# Varying an antibody Fv against NrdH-redoxin

The target is NrdH-redoxin from Thermoplasmata.

Target sequence (residues written without a prefix): MLRTDEVLSAKPLGEDGFSTGSSKVVIYTSEGCPWCARTKQYLKSKGVSFKEINVSKNPAAIQDMIRVSGQTGTPVTVIKGQAVVGFDTARLDALLG

Starting Fv (heavy chain H: and light chain L:, each numbered sequentially): VH: EVQLVESGGGLIQPGGSLRLSCVVSGFTVSSYYMSWIRQAPGKGLEWVSVIGRLGYTYYADSVKGRFTISRDSSQNTLYLQMNSLRAEDTAVYYCARFRDYFDAWGQGTLVTVSS VL: DIQMTQSPSPLSASVGDRVTITCQASQDILKYLNWYQQKPGKAPKLLIHDATKLQAGVPSRFSGSGSGTDFTFTISSLQPEDIATYYCQQDHTPRATFGGGTKVEIK

Co-folded model of the target and the binder:
């Protein structure tokens, strides 16, 4: 079961594999979710490191996803404390940079 | 050997209700995003609703609040409960599986809403 | 929702003609555009996915191009069996939307 605190905060690289001084990016995904795969590929294409929380493998994380996003669908990408619901490259770009 | 078979269509008066069924074989209904897509006579295709693997749903604005998509994995069946039917809901209703595109479709079931 | 504007509709052409159908999205959908063929009384059949990728078993006279907001579907040499209505459809979001369709007829 993935820790819920990984959803809500940015952390330095030395603790969870994120760069020191950079914002943590967390993506909630589910099994067989095409828009989750597209979002991960988009983040990779932008050179963005992220932590994946697969809610099909960790159902307890669903409540954290609902808390941060207000809804039950995947993907949910958390950047700088803000939730991006769905595959939304415009909003991802705005928050990344 | 993927197959989707819709049923439950028919003639109904405005304000009535129908439940459409889509029995699937060759895959498990809950393992994919599943959609209803409709086509009014002589008109184009219109997406109606989708249910994701975790059970979250989306609806076209034209049917939101009146239609409910659901599924039953034990019967390997997708459903569309249609309430408060209107003449503009008259259409052939297709059940479709989405993987990275709609890669499997049923042959459709006709719903006619007429007094 | 993402609106898909398809043109022309309808379209008449002769056997052997090059047929071109365009599809415009109301916002950037990257490559997430599919093309379907539908004959009367039949379910739609996928021809092209991800804007350019031909489905297995689909004849090579069918092709697609474009990205972002502007997409093109081409039949390089129209055959009698290609009489059908063609639809573009975006799946950039789970709220899939379709173009209005282009009915292709033989002159």
């Amino acid at each position: 079961m993935l820790r819920t605190d990984e959803v809500l905060s940015a952390k330095p690289l030395g603790e969870d594999g994120f760069s020191t001084g950079s914002s943590k990016v967390v993506i909630y995904t589910s099994e067989g979710c095409p828009w989750c795969a597209r979002t991960k590929q988009y983040l990779k294409s932008k050179g963005v490191s992220f932590k994946e929380i697969n809610v099909s493998k960790n159902p307890a994380a669903i409540q954290d996803m609902i808390r941060v996003s207000g809804q039950t669908g995947t993907p949910v990408t958390v950047i700088k404390g803000q939730a991006v619901v769905g595959f939304d490259t415009a909003r991802l770009d705005a928050l990344l940079g | 050997e993927v197959q989707l078979v819709e049923s439950g269509g028919g003639l109904i008066q405005p304000g009535g209700s129908l439940r459409l069924s889509c029995v699937v074989s060759g895959f498990t209904v809950s393992s994919y995003y599943m959609s209803w897509i409709r086509q009014a006579p002589g008109k184009g295709l219109e997406w109606v609703s989708v249910i994701g693997r975790l059970g979250y749903t989306y609806y076209a604005d034209s049917v939101k609040g009146r239609f409910t998509i659901s599924r039953d994995s034990s019967q390997n069946t997708l459903y569309l409960q249609m309430n408060s039917l209107r003449a503009e809901d008259t259409a052939v209703y297709y059940c479709a599986r989405f993987r990275d595109y709609f890669d499997a479709w049923g042959q459709g079931t006709l719903v006619t809403v007429s007094s | 929702d993402i609106q898909m504007t398809q043109s022309p509709s309808p379209l008449s052409a002769s056997v052997g003609d090059r047929v071109t159908i365009t599809c415009q999205a109301s916002q950037d959908i990257l490559k997430y555009l599919n093309w379907y063929q539908q004959k009367p009384g039949k379910a739609p059949k996928l021809l092209i996915h991800d804007a350019t990728k031909l489905q297995a078993g689909v004849p090579s006279r069918f092709s697609g191009s474009g990205s972002g907001t502007d997409f093109t579907f081409t039949i390089s040499s129209l055959q009698p069996e290609d009489i059908a209505t063609y639809y573009c459809q975006q799946d950039h979001t789970p709220r899939a939307t379709f173009g209005g369709g282009t009915k292709v007829e033989i002159k």

All structures and effects on binding here are a model's predictions, not measurements.

## 1. H:Y56F

Given H:Y56F, predicted binding stayed about level. The tyrosine, in CDR-H2, lay against T72 and G73 and hydrogen-bonded to the T74 backbone. Phenylalanine kept the packing but lacked the hydroxyl for that bond, which apparently contributed little. The swap was not kept.

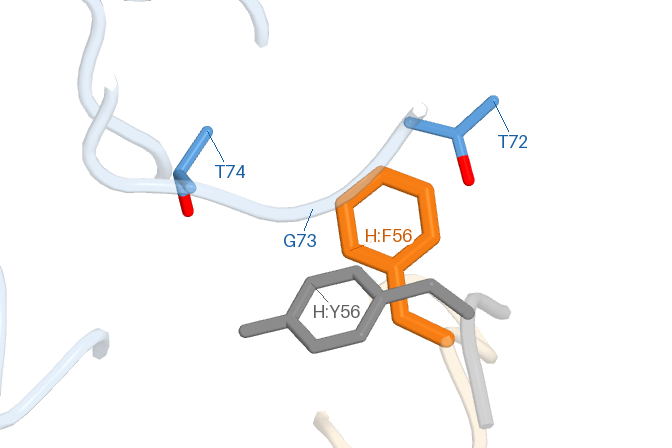
H:Y56F near T72, G73 and T74, with the old side chain gray, the new one orange and target residues blue. The close-ups each come from a single predicted structure, whose polar contacts are dashed; only those that persist from model to model count as bonds in the text.

## 2. L:L30F + L:D91Y

Introducing L:L30F + L:D91Y brought a steep decline in predicted binding. L:L30 in CDR-L1 had rested on F87, while L:D91 in CDR-L3 made a salt bridge with R38 and backbone hydrogen bonds to W35 and R38. The variant could not be placed reliably and was discarded. Losing the charge is a plausible cause, but neither swap was isolated.

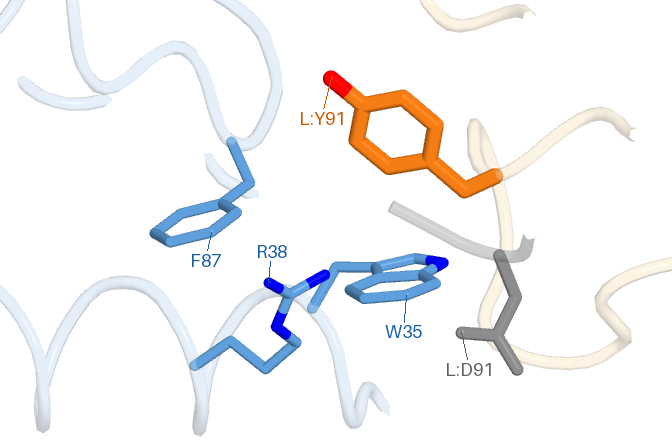
L:D91Y beside W35, R38 and F87.

## 3. L:P94R

The call for L:P94R was that predicted binding went up. Arginine kept this CDR-L3 position's contact with W35 and reached the T74 backbone with a hydrogen bond, while H:Y56 lost its own bond there. With one bond traded for another, the gain may have come from a larger side chain or from releasing proline's backbone constraint. This became the parent sequence.

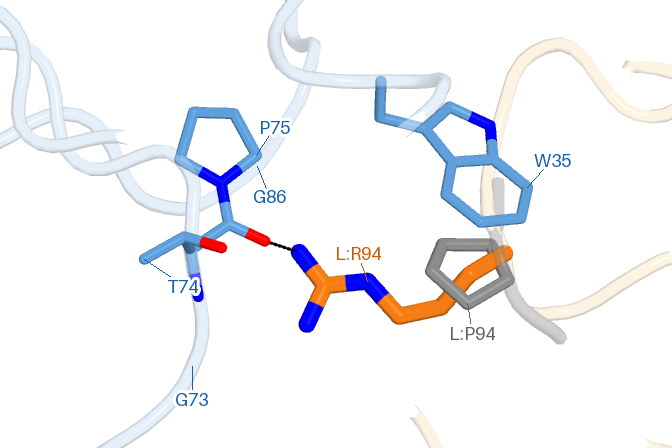
L:P94R among W35, G73, T74, P75 and G86.

## 4. H:Y33N

Relative to the parent sequence, H:Y33N was predicted to bind far worse, and it was rejected. The CDR-H1 tyrosine had covered C33, P34 and W35; with asparagine, no dependable pose emerged. A small polar amide is presumably a poor substitute for a broad ring on such a nonpolar surface.

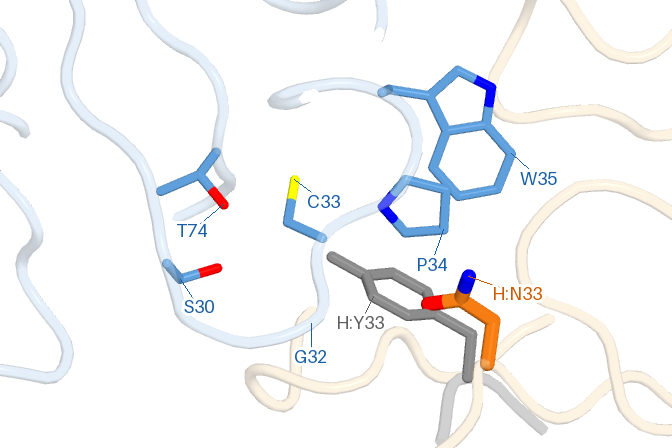
H:Y33N, laid onto the earlier design's pose, near S30, G32, C33, P34, W35 and T74.

## 5. L:H92K

With L:H92K, modelled binding was enhanced. Like histidine, lysine at this CDR-L3 position touched F87 and made a backbone hydrogen bond to W35. It also reached the helical residue T89, lying against it and hydrogen-bonding to it. A long chain with a polar tip seems suited to that span, and the swap joined the parent sequence.

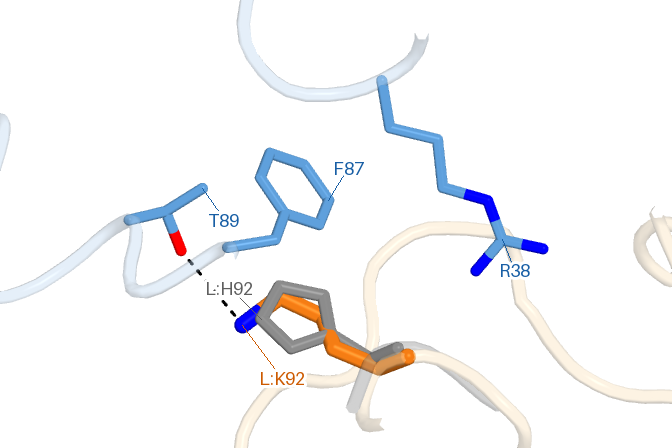
L:H92K near R38, F87 and T89.

## 6. L:R94Y

Predicted binding, given L:R94Y, held roughly steady. Tyrosine still leaned on W35 but made no hydrogen bond to the T74 backbone, suggesting that the bond was dispensable or that the ring compensated. Arginine stayed.

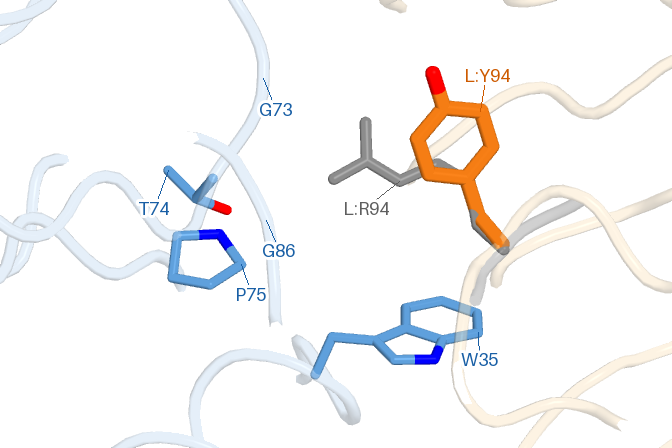
L:R94Y among W35, G73, T74, P75 and G86.

## 7. L:L30P

Introducing L:L30P produced a large drop in expected binding. Leucine had provided a nonpolar contact with F87, and the proline variant had no trustworthy placement. Proline is shorter and restricts the backbone, so it may have both withdrawn that contact and distorted CDR-L1. Leucine was retained.

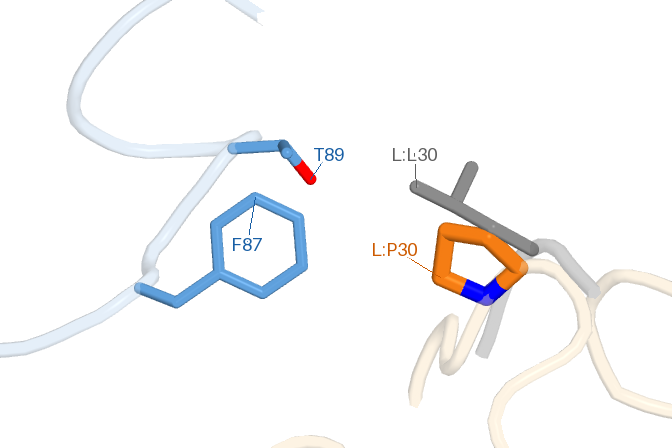
L:L30P beside F87 and T89.

## 8. H:F98N

For H:F98N, the prediction was that binding went sharply down. The CDR-H3 phenylalanine had sat against P34 and W35 in a target helix, and asparagine left the pose uncertain. Those two rings probably need a large nonpolar partner. The swap was set aside.

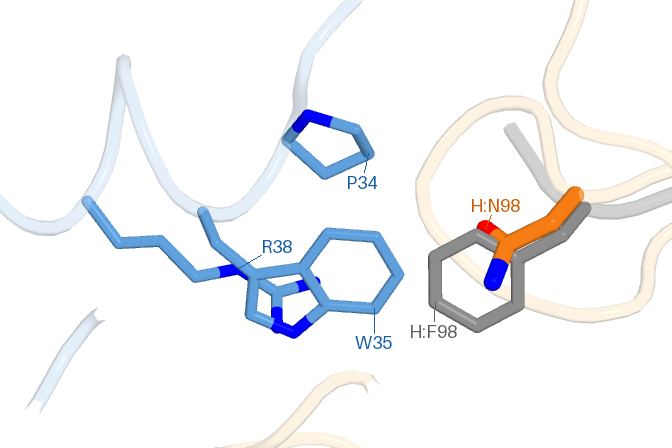
H:F98N near P34, W35 and R38.

## 9. H:Y58F

Against the parent sequence, H:Y58F was expected to bind about the same. This CDR-H2 tyrosine only grazed G73 and T74, and phenylalanine made no consistent target contact. There was seemingly little to lose at this edge, and the swap was not adopted.

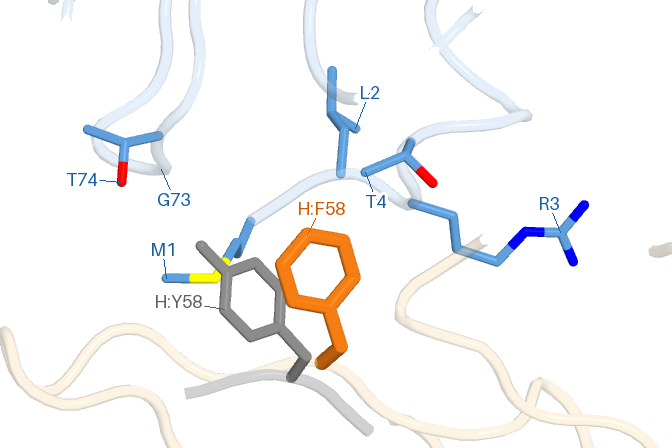
H:Y58F shown with M1, L2, R3, T4, G73 and T74.

## 10. L:Y32M

With L:Y32M, computed binding was greatly diminished, so tyrosine stayed. Both side chains at this CDR-L1 position touched R38 and F87, so the contacts alone do not explain the loss. Possibly a flat aromatic ring fits against arginine and phenylalanine in a way that a flexible chain cannot.

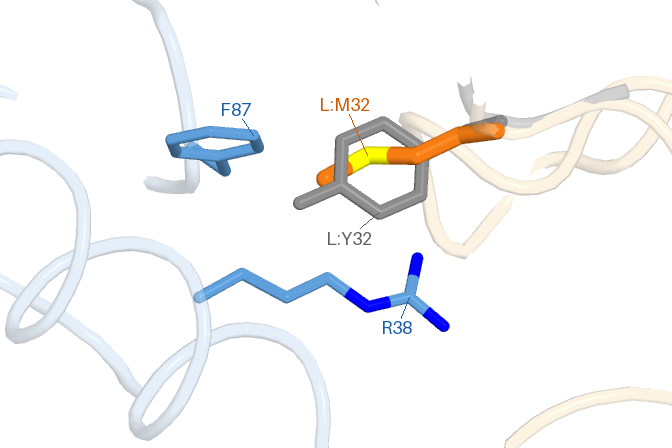
L:Y32M beside R38 and F87.

## 11. L:Y32N + L:K92H

Given L:Y32N + L:K92H, predicted binding fell steeply. Asparagine touched R38 but no longer F87. Histidine kept F87 but lost T89 and the backbone bond to W35. The salt bridge between R38 and H:D100 in CDR-H3 also disappeared. Each swap removed contacts, so the loss could not be assigned to either, and both were dropped.

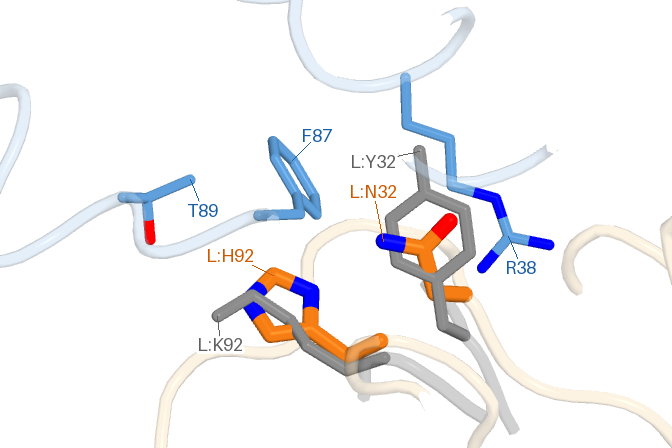
L:Y32N + L:K92H near R38, F87 and T89.

## 12. H:R53F + H:F98L

Introducing H:R53F + H:F98L gave a major decline in modelled binding. In CDR-H2, phenylalanine met S56 instead of arginine's partners E31 and G32, removing a positive charge from beside the glutamate. Leucine at H:98 held W35 but lost P34. H:Y56 picked up G73, while the H:D100 salt bridge to R38 broke. Either swap could have been responsible, and neither was kept.

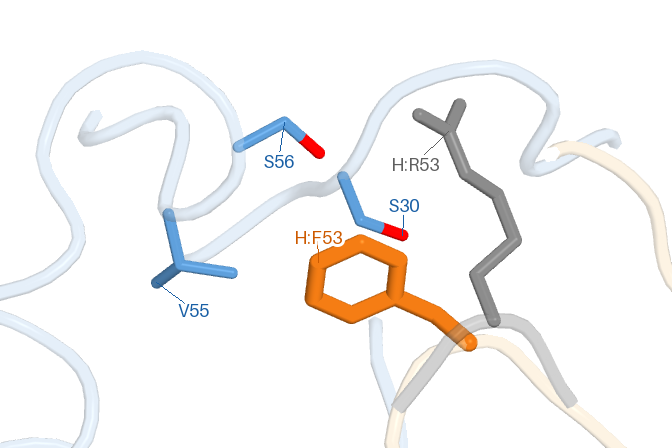
H:R53F near S30, V55 and S56, with the old binder laid onto the new pose.

## 13. L:K92L

The call for L:K92L put computed binding far down, and lysine remained. Leucine preserved the F87 contact and the backbone bond to W35 but lost all contact with T89. Since histidine had also missed T89, lysine's reach and hydrogen-bonding tip were probably what made it valuable.

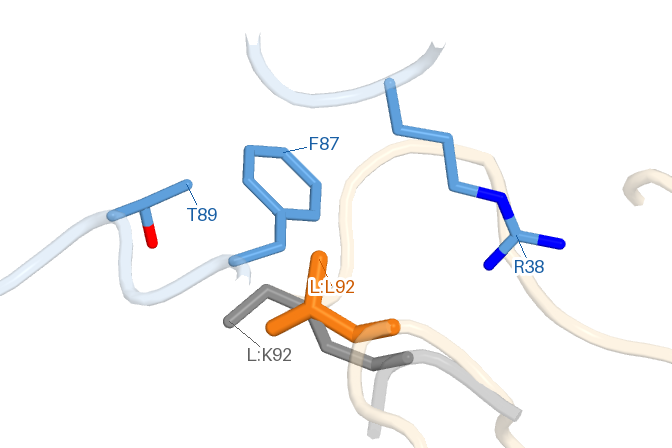
L:K92L near R38, F87 and T89.

## 14. H:L54Y + H:Y56K

Relative to the parent sequence, H:L54Y + H:Y56K was predicted to bind worse. In CDR-H2, the new tyrosine kept leucine's contact with S30 and added E31 and S56, hydrogen-bonding to the latter. Lysine at H:56 touched G73 in place of T72. Losing the ring there may have outweighed the new contacts, though the swaps were not separated. The pair was discarded.

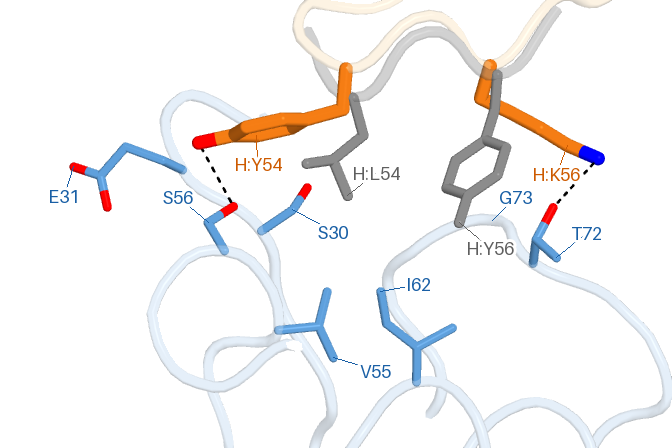
H:L54Y + H:Y56K among S30, E31, V55, S56, I62, T72 and G73.

## 15. H:Y56F + L:T93S

With H:Y56F + L:T93S, predicted binding improved, and both entered the parent sequence. Tyrosine had by now touched only T72, whereas phenylalanine also reached G73 and the nonpolar helical residues I62 and M65. In CDR-L3, serine merely brushed W35, as threonine had. The wider hydrophobic contact is an appealing explanation, but H:Y56F alone had been neutral in the starting design, so the credit belongs to the pair in this background.

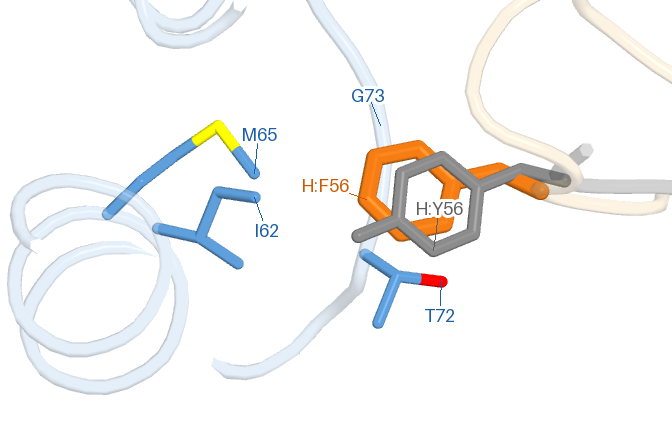
H:Y56F near I62, M65, T72 and G73.

## 16. L:Y32L

Expected binding, given L:Y32L, dropped. Leucine still touched R38 and F87, but L:K92 lost a hydrogen bond it had been making to the F87 backbone. Together with the methionine result, this suggested that being nonpolar was not enough, and that the ring might also help position its neighbors. Tyrosine was kept.

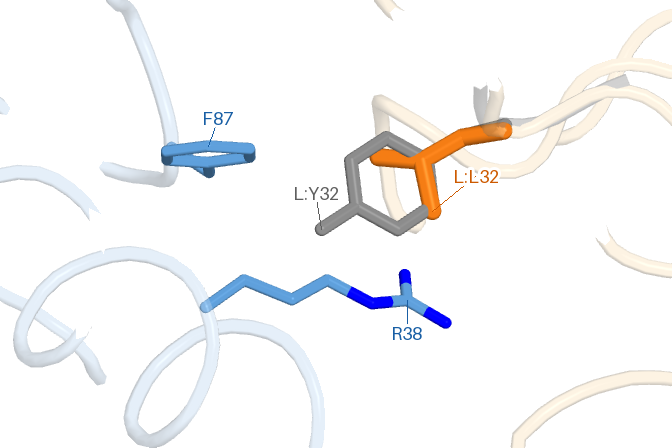
L:Y32L beside R38 and F87.

## 17. H:F98V

Introducing H:F98V led to a large fall in predicted binding, and it was rejected. Valine lost steady contact with P34 and W35, and a new contact between H:Y33 and G32 did not compensate. Although hydrophobic, valine was probably too short to stand in for the ring.

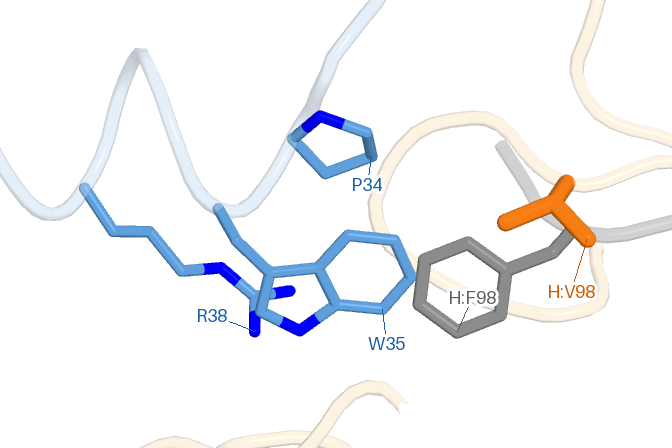
H:F98V near P34, W35 and R38.

## 18. L:R94I

For L:R94I, the prediction was that binding went up, and the swap was carried forward. Isoleucine stayed against W35 without the bond to T74, and H:L54 gained a contact with V55. Tyrosine had also touched W35 without any benefit over arginine, so the contacts explain this only partly. A branched aliphatic side chain may simply fit better beside the tryptophan.

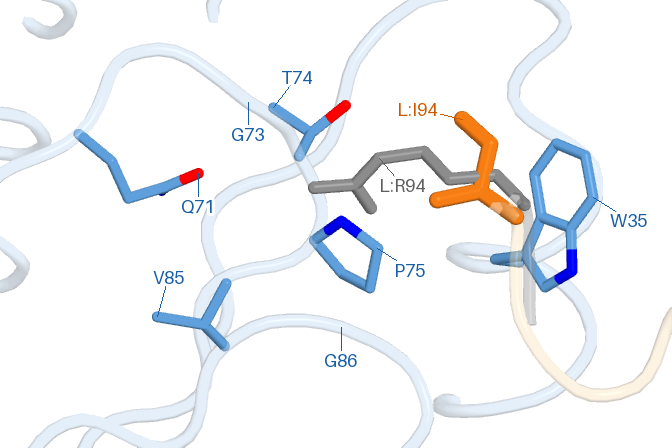
L:R94I among W35, Q71, G73, T74, P75, V85 and G86.

## The resulting design

Variant 18 was the best overall, differing from the start by H:Y56F + L:H92K + L:T93S + L:P94I. It was predicted to bind far better than the starting design, with a confidently modelled interface.

Final Fv: VH: EVQLVESGGGLIQPGGSLRLSCVVSGFTVSSYYMSWIRQAPGKGLEWVSVIGRLGFTYYADSVKGRFTISRDSSQNTLYLQMNSLRAEDTAVYYCARFRDYFDAWGQGTLVTVSS VL: DIQMTQSPSPLSASVGDRVTITCQASQDILKYLNWYQQKPGKAPKLLIHDATKLQAGVPSRFSGSGSGTDFTFTISSLQPEDIATYYCQQDKSIRATFGGGTKVEIK

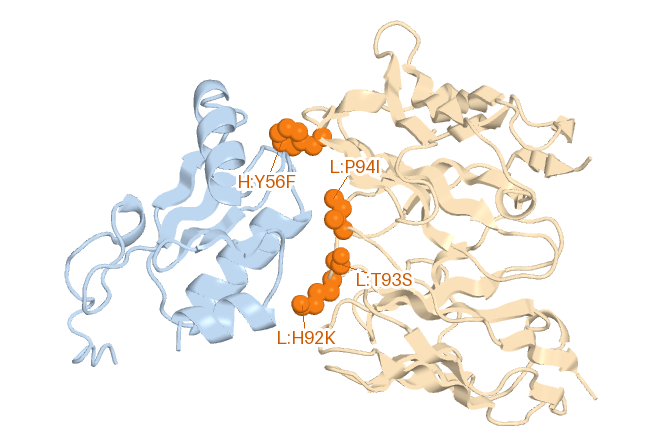
The whole final complex, with the target pale blue, the binder pale orange and side chains that differ from the start as orange spheres.

## What this target wants

The predictions favor enclosing P34 and W35 with aromatic rings at H:33 and H:98, backed by isoleucine at L:94. Around R38 and F87, they favor tyrosine at L:32 and leucine at L:30. L:D91 and H:D100 supply acidic partners for R38, though neither was changed on its own. At L:92 they favor lysine, long and polar enough to engage T89.

CDR-H2 appears more tolerant in places: the hydroxyls at H:56 and H:58 were dispensable, and phenylalanine at H:56 lay against M65, T72 and G73 in the final model. The preferences at H:53, H:54 and L:93 remain uncertain because they changed only in pairs.

The predictions argue against smaller or non-aromatic replacements at H:33, H:98 and L:32, proline at L:30, and side chains at L:92 that fall short of T89. They also caution against choosing by hydrogen bonds alone, since the favored residue at L:94 made none to the target.